# A nanobody at the tryptophan site of a DUF4440 protein

Let's begin with a tryptophan. It sat on a strand of our target, a bacterial DUF4440 domain-containing protein, in a site that also took in a helix and some loops.

Here is the target: MNQSTEAAKIPMRFQEAWNTHDMDAFGRLFHPDATFVNRFGSYWRGVNQIVTGHTGIHATIYRDSTLENDAPDVDTIADNAAILHFWSRLSAGDAHPAGPHQIDTLILAVVTLREGEWRIQALENVTLTNPMTGAVRLRS

And here is the starting nanobody: QVQLVESGGALVQPGGSLRLSCAASGFDIKYFEMRWYRQAPGKEREWVAGMQPGSDDTSYEDSVKGRFTISRDDARNTVYLQMNSLKPEDTAVYYCNVIIYMDYWGQGTQVTVSS

The two are predicted to dock like this:
Amino acid sequence: MNQSTEAAKIPMRFQEAWNTHDMDAFGRLFHPDATFVNRFGSYWRGVNQIVTGHTGIHATIYRDSTLENDAPDVDTIADNAAILHFWSRLSAGDAHPAGPHQIDTLILAVVTLREGEWRIQALENVTLTNPMTGAVRLRS
Amino acid sequence: QVQLVESGGALVQPGGSLRLSCAASGFDIKYFEMRWYRQAPGKEREWVAGMQPGSDDTSYEDSVKGRFTISRDDARNTVYLQMNSLKPEDTAVYYCNVIIYMDYWGQGTQVTVSS
Repeated sequence: MNQSTEAAKIPMRFQEAWNTHDMDAFGRLFHPDATFVNRFGSYWRGVNQIVTGHTGIHATIYRDSTLENDAPDVDTIADNAAILHFWSRLSAGDAHPAGPHQIDTLILAVVTLREGEWRIQALENVTLTNPMTGAVRLRS
Repeated sequence: QVQLVESGGALVQPGGSLRLSCAASGFDIKYFEMRWYRQAPGKEREWVAGMQPGSDDTSYEDSVKGRFTISRDDARNTVYLQMNSLKPEDTAVYYCNVIIYMDYWGQGTQVTVSS
């Protein structure tokens, strides 16, 4: 069983669920007890909070947004667990009050195999910022 | 446009109770973490309580635990703060808060606890 290959597909599945704005598909990325920290520091515990929080933004400010995720760096830590790091670019559209813009973040995801399915157990999303000013920046 | 309007602040005696309301418009509160903050004269604004979306998960600053309760009514798009066993140190302007793509604040409601 090639466990690193299946875990490595999670950033693409995340991108696909986000870009179709399909919150049922988005929820299936996560174990029921997963945790999620978004780039604003919101801390969601359990798939119900994760999906509810994302449903709100996908119905409003991010309804026309897209993600472009890089292939992850994969650190296999057990037969049933890996740590992923991957860059993610969010392109906000006209639905966002600030108008179209882009944000780069580095995502850490702990992914685990439970009952035959690789899913996210924990995720943190860190915005790339200028350390002197705190201003958001792109990877240029 | 997002708007938060607090109400229910009053002058009460120590040991009394008060319920604050935060009427929200421009978004559905059920999708977002709703928070209460307070600011006493000459002090920095401090977090008091929060309630997560999609659950009954609540959290409280230590000095108000067991005395204050945050709740919400999704149908009325309103968040509440029930304040019991009020103390003089609870005197402050109380603010409702949400983060969507930025921080949003109401204008605040004054609570004064004085004998």

None of these binders was made or tested; their structures and binding effects are all predictions. Numbering runs sequentially along each chain and follows no antibody scheme.

At the start, the binder's CDR1 lay against the target helix, CDR2 met that helix and the tryptophan, W44, and CDR3 reached the target's loops. Each trial made one mutation in the parent, meaning the best design so far, and was judged against it.

## The CDR3 and CDR2 sides of the site

Trial 1 made I100→F in CDR3, and it came out ahead in the prediction. Isoleucine had only grazed target F40 and I61, whereas phenylalanine settled against target T60 and I61. The larger, flat ring probably reached loop surface that the branched side chain could not cover. This design became the parent.

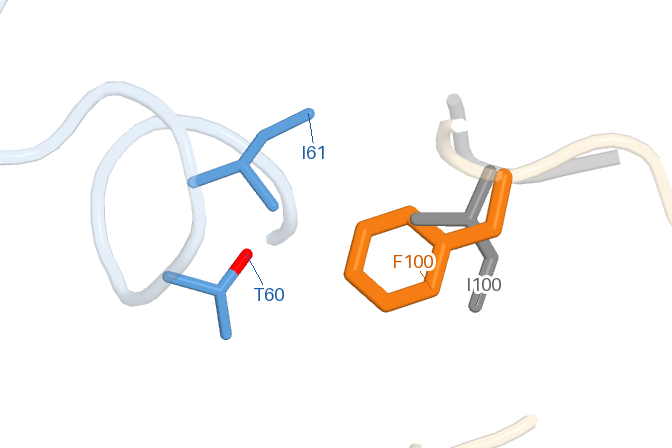
I100→F beside target T60 and I61, with the old side chain in gray, the new one in orange and target residues in blue. Dashes in these pictures mark polar contacts in a single prediction; the text counts only contacts that most of the models share.

Trial 2, G54→V in CDR2, scored far below the parent. Glycine had brushed target N48 and T52. Valine pressed against target W44, Q49 and T52, but the whole binder shifted. Although new contacts appeared elsewhere, binder Q52 lost its hold on target Y43 and Q49, and binder Y31 left target T55. Perhaps the original pose had no room for a side chain here. Glycine stayed.

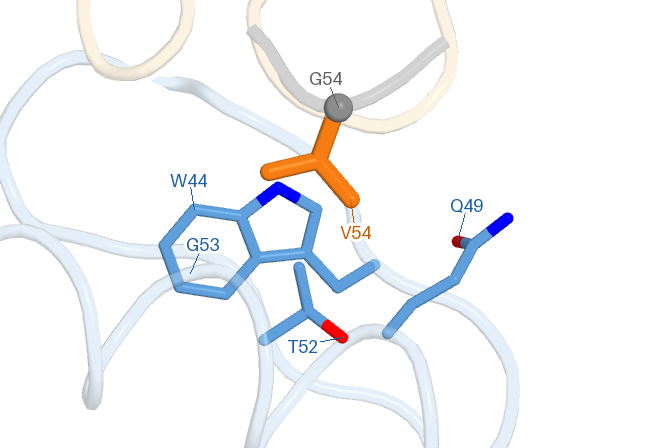
G54→V with target W44, Q49, T52 and G53, the old binder laid onto the new pose.

With D57→N, also in CDR2, trial 3 was predicted to bind much more weakly. The aspartate had formed a salt bridge with target R45 and a hydrogen bond to target Q49. Asparagine is similar in shape but neutral, which suggests that the charge mattered. The mutant could not be placed reliably, so we have no new contacts to inspect.

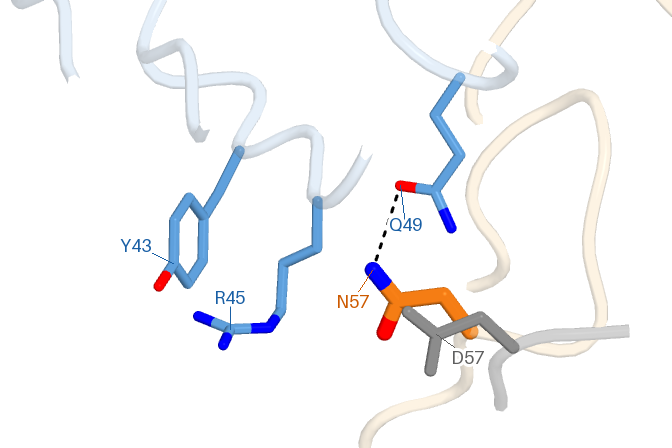
D57→N with target Y43, R45 and Q49.

Back in CDR3, trial 4 tried Y101→V and came out far behind. Tyrosine had rested on target I61 and P97; valine kept I61 and met H96, but lost P97. Aromatic rings stack well on proline, and a short, branched side chain may have been a poor substitute. The parent kept its tyrosine.

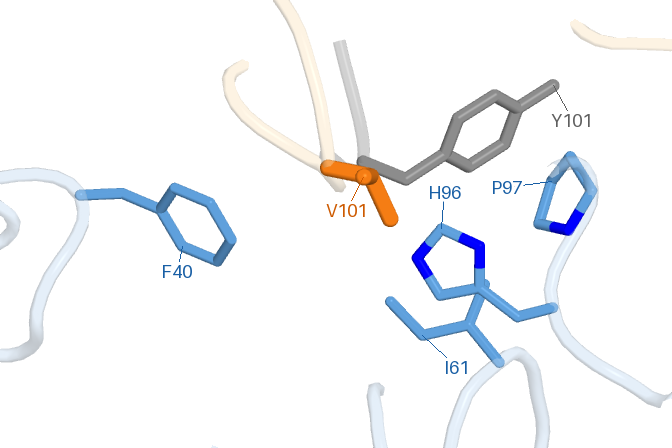
Y101→V among target F40, I61, H96 and P97.

In trial 5, the CDR2 mutation Q52→M was expected to help. Glutamine had hydrogen-bonded to the backbone of target Y43 and leaned on target Q49. Methionine gave up that bond, kept Q49 and added contact with our tryptophan, W44. Its flexible, sulfur-containing chain suits an aromatic surface, and that packing plausibly outweighed the lost bond. M52 was carried forward alongside F100.

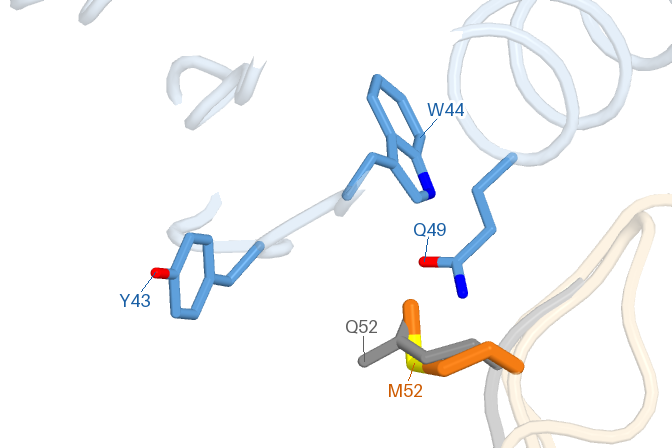
Q52→M beside target Y43, W44 and Q49.

Trial 6 repeated Y101→V on this new parent and scored far below it. Here tyrosine had touched target I61, H96 and P97, while the valine design gave no trustworthy arrangement on the target. The change in CDR2 had apparently not made the tyrosine dispensable.

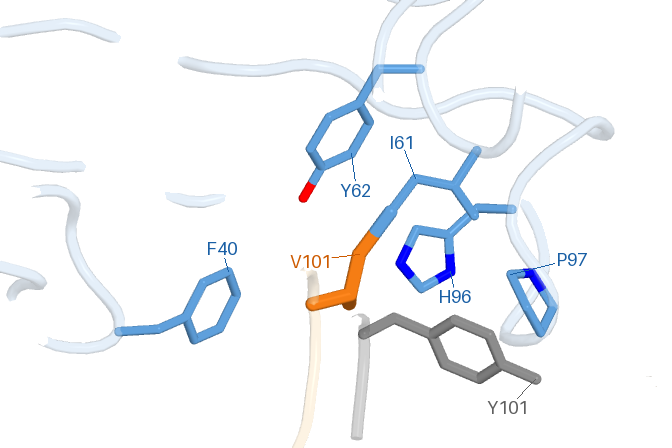
Y101→V with target F40, I61, Y62, H96 and P97.

## Along the helix and out to the loops

Trial 7 introduced P53→G in CDR2, and predicted binding was much weaker. Proline had nestled against target W44 and T52; glycine merely skimmed target Q49 and T52, and binder S55 stopped packing against Q49. Proline supplies both a nonpolar ring and a stiff backbone, and losing either could have contributed.

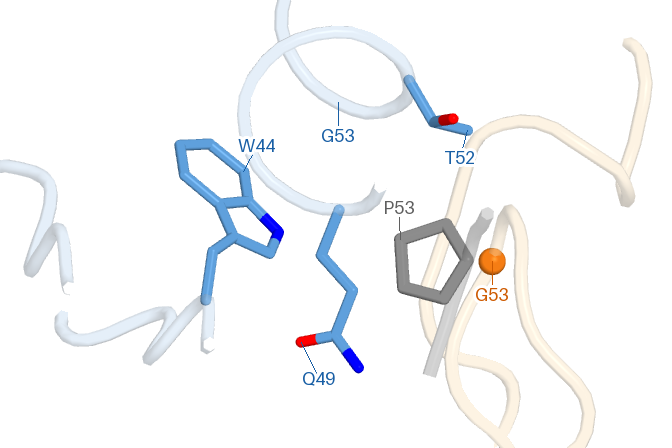
P53→G near target W44, Q49, T52 and G53.

In CDR1, trial 8's Y31→F came out about level with the parent. Both rings lay across T52, T55 and G56 of the target helix, so the hydroxyl seemed to add little. With no clear gain, the parent kept Y31.

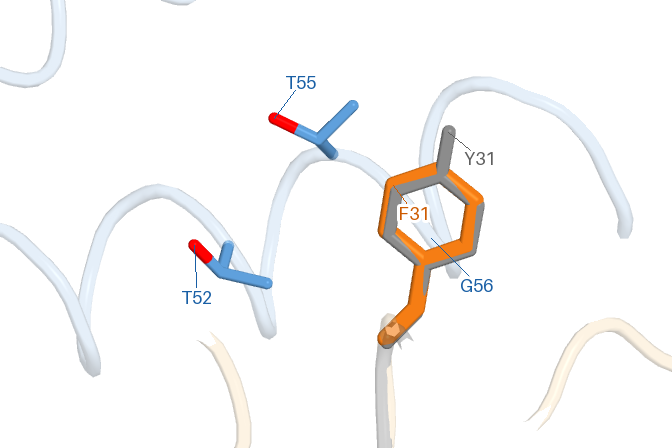
Y31→F against target T52, T55 and G56.

Trial 9 made the same swap in CDR3, Y101→F, and it was expected to hurt badly. Phenylalanine retained target I61 and P97 but lost H96. The hydroxyl may have helped seat the ring by that histidine, though no hydrogen bond was identified, and so small a change in contacts does not fully explain the drop. Notice how differently one substitution fared in two surroundings.

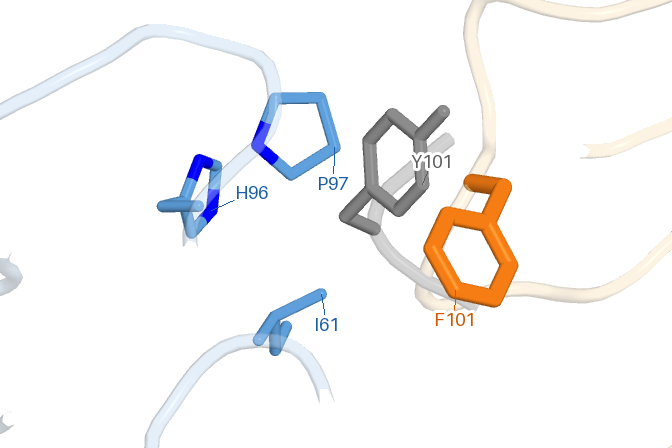
Y101→F with target I61, H96 and P97.

## Around target Q49 and F40

Trial 10, S55→L in CDR2, fell far behind in the prediction. Serine had sat against target Q49 and hydrogen-bonded to it. Leucine hardly reached that glutamine, and binder P53 also came away from target W44. A bulky side chain with no polar group was probably a poor partner for the amide, and may have unsettled the loop.

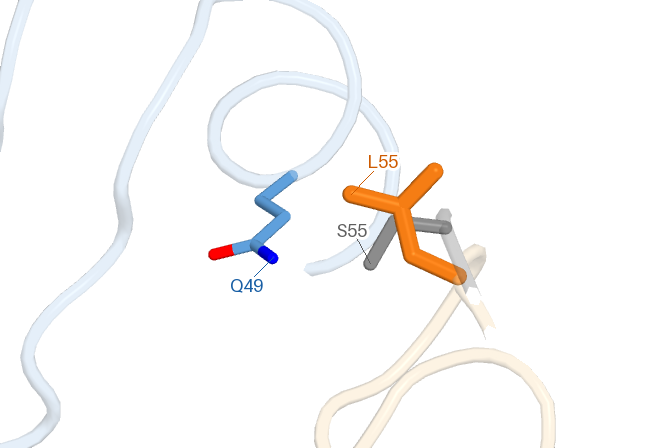
S55→L beside target Q49.

Nearby, D57→G scored far below the parent in trial 11. Glycine made no lasting contact, so the salt bridge to target R45 and the hydrogen bond to target Q49 both vanished. Binder S55 lost its grip on Q49 too. Taken with the asparagine result, this suggests that the carboxylate anchored this stretch of CDR2.

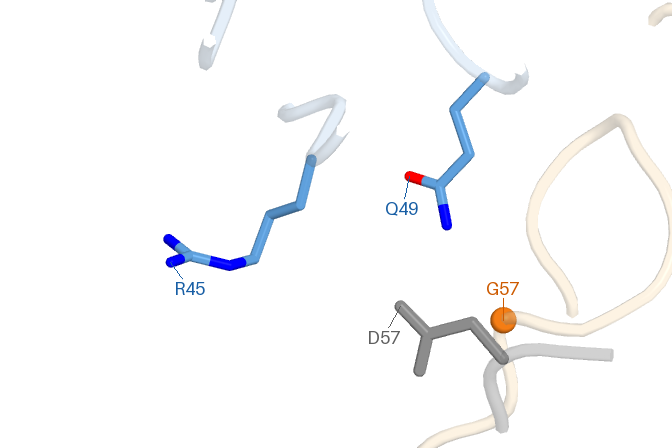
D57→G with target R45 and Q49.

Trial 12 put I99→S into CDR3, and the design was predicted to bind more weakly. Isoleucine had leaned on target F40, while serine found no stable partner. A small polar group presumably could not replace hydrocarbon against that ring, and a new contact between binder F32 and target G56 did not make up the difference.

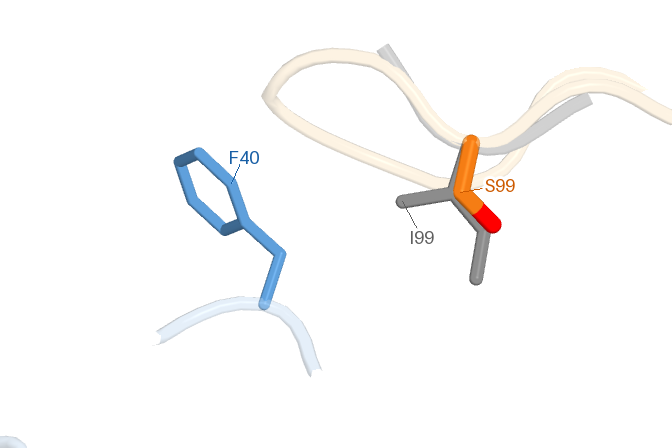
I99→S beside target F40.

For trial 13 the mutation was S55→D in CDR2, and it scored above the parent. Like serine, aspartate lay against target Q49 and hydrogen-bonded to it, so the contacts alone do not explain the gain. A charged acceptor might make a better hydrogen bond, or feel some attraction from target R45, although it formed no salt bridge. D55 joined M52 and F100 in the parent.

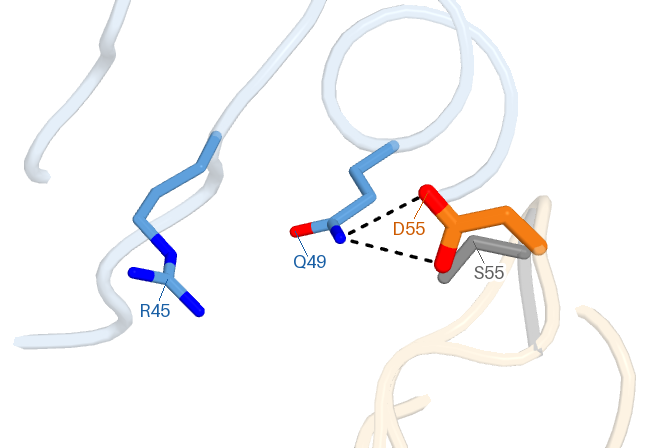
S55→D with target R45 and Q49.

## Target I61 and the neighbouring helix

Trial 14 made F100→D in CDR3 and came out far behind. Phenylalanine had covered target I61; aspartate only brushed target F40 and I57. Burying a charge among such nonpolar residues costs favorable contact with water, which may have compounded the loss of the ring. Binder E33 gained a hydrogen bond to target S42 without rescuing the design.

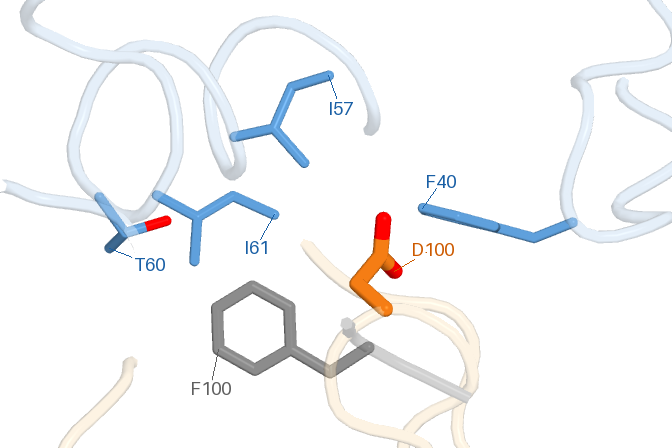
F100→D among target F40, I57, T60 and I61.

Next door, Y101→P was expected to hurt in trial 15. Tyrosine's packing against target I61, H96 and P97 gave way to glancing contact with I57 and I61. Meanwhile, binder F100 moved from target I61 to F40 and W44. That rearrangement might have cushioned the loss, which was milder than with valine or phenylalanine, though those trials had different parents.

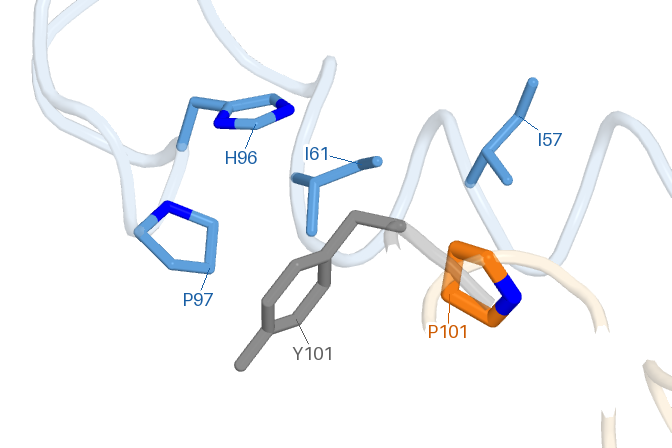
Y101→P with target I57, I61, H96 and P97.

Trial 16, F100→L, scored below the parent. Leucine lost the packing against target I61 and scarcely met target F40, while binder P53 slipped off target W44. Leucine cost less than aspartate had, but both it and the original isoleucine trailed phenylalanine. We can infer that the ring's size or shape mattered beyond being nonpolar.

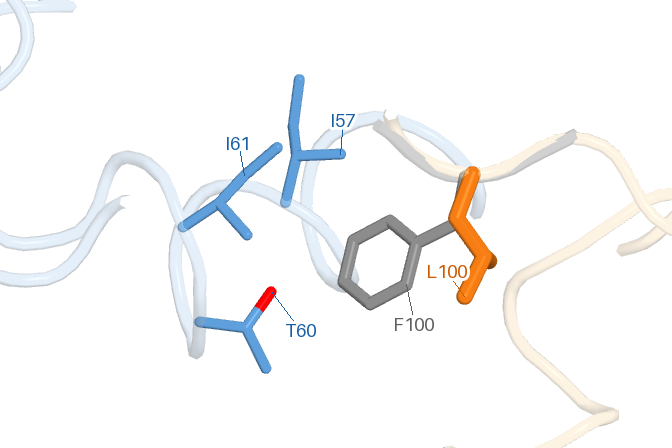
F100→L near target I57, T60 and I61.

With Y31→S in CDR1, trial 17 was predicted to bind far more weakly. Tyrosine had spread over target T52, T55 and G56, whereas serine made only faint contact with target T52, G53 and G56. Glycines leave a helix face open for a broad ring, and serine was probably too small to cover it. The parent stood.

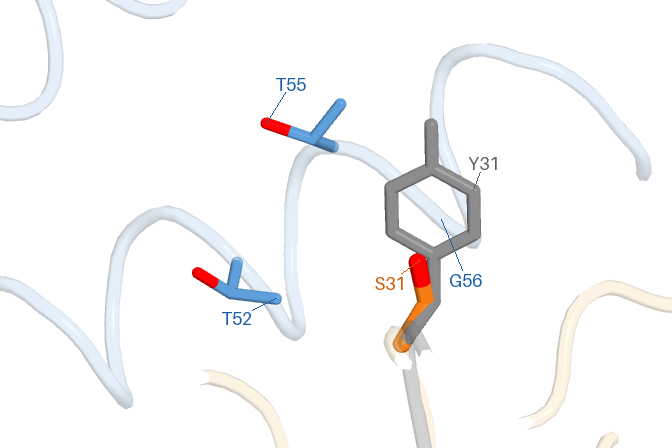
Y31→S against target T52, T55 and G56.

## The whole interface

The best design overall came from trial 13 and carried Q52→M, S55→D and I100→F. It finished far ahead of the starting nanobody in the prediction, and its interface was modelled with confidence.

Here is its sequence: QVQLVESGGALVQPGGSLRLSCAASGFDIKYFEMRWYRQAPGKEREWVAGMMPGDDDTSYEDSVKGRFTISRDDARNTVYLQMNSLKPEDTAVYYCNVIFYMDYWGQGTQVTVSS

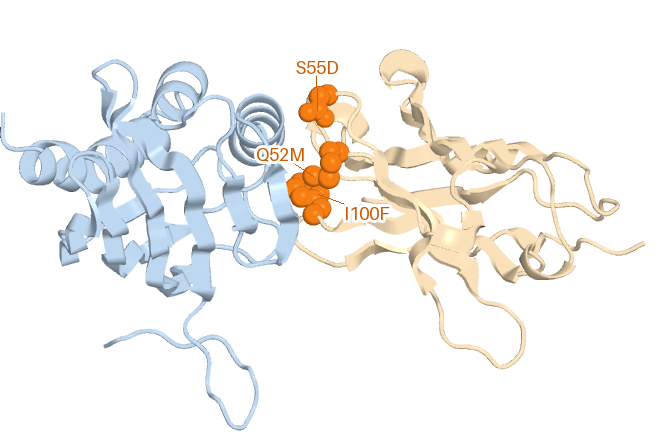
The final complex, with the target in pale blue, the binder in pale orange and the side chains from Q52→M, S55→D and I100→F as orange spheres.

So what did this target want from a binder? Around target R45 and Q49, the predictions favored acidic side chains in CDR2: D57 for its salt bridge and hydrogen bond, and D55 as another partner for Q49. Against target W44, they favored nonpolar packing from binder M52 and P53, with glycine left at position 54.

Elsewhere, they favored aromatic rings. Binder position 31 took tyrosine or phenylalanine on the target helix, position 100 did best with phenylalanine on target I61, and position 101 preferred tyrosine to every replacement tried against target I61, H96 and P97. Isoleucine was also better than serine at binder position 99, although its contact with target F40 was not among those of the final model.

The changes to avoid, on these predictions, were removing the binder's charge at 57, adding nonpolar bulk at 54 or 55, trading proline for glycine at 53, putting an acid at 100, and giving up any of those rings, or even just the hydroxyl of Y101.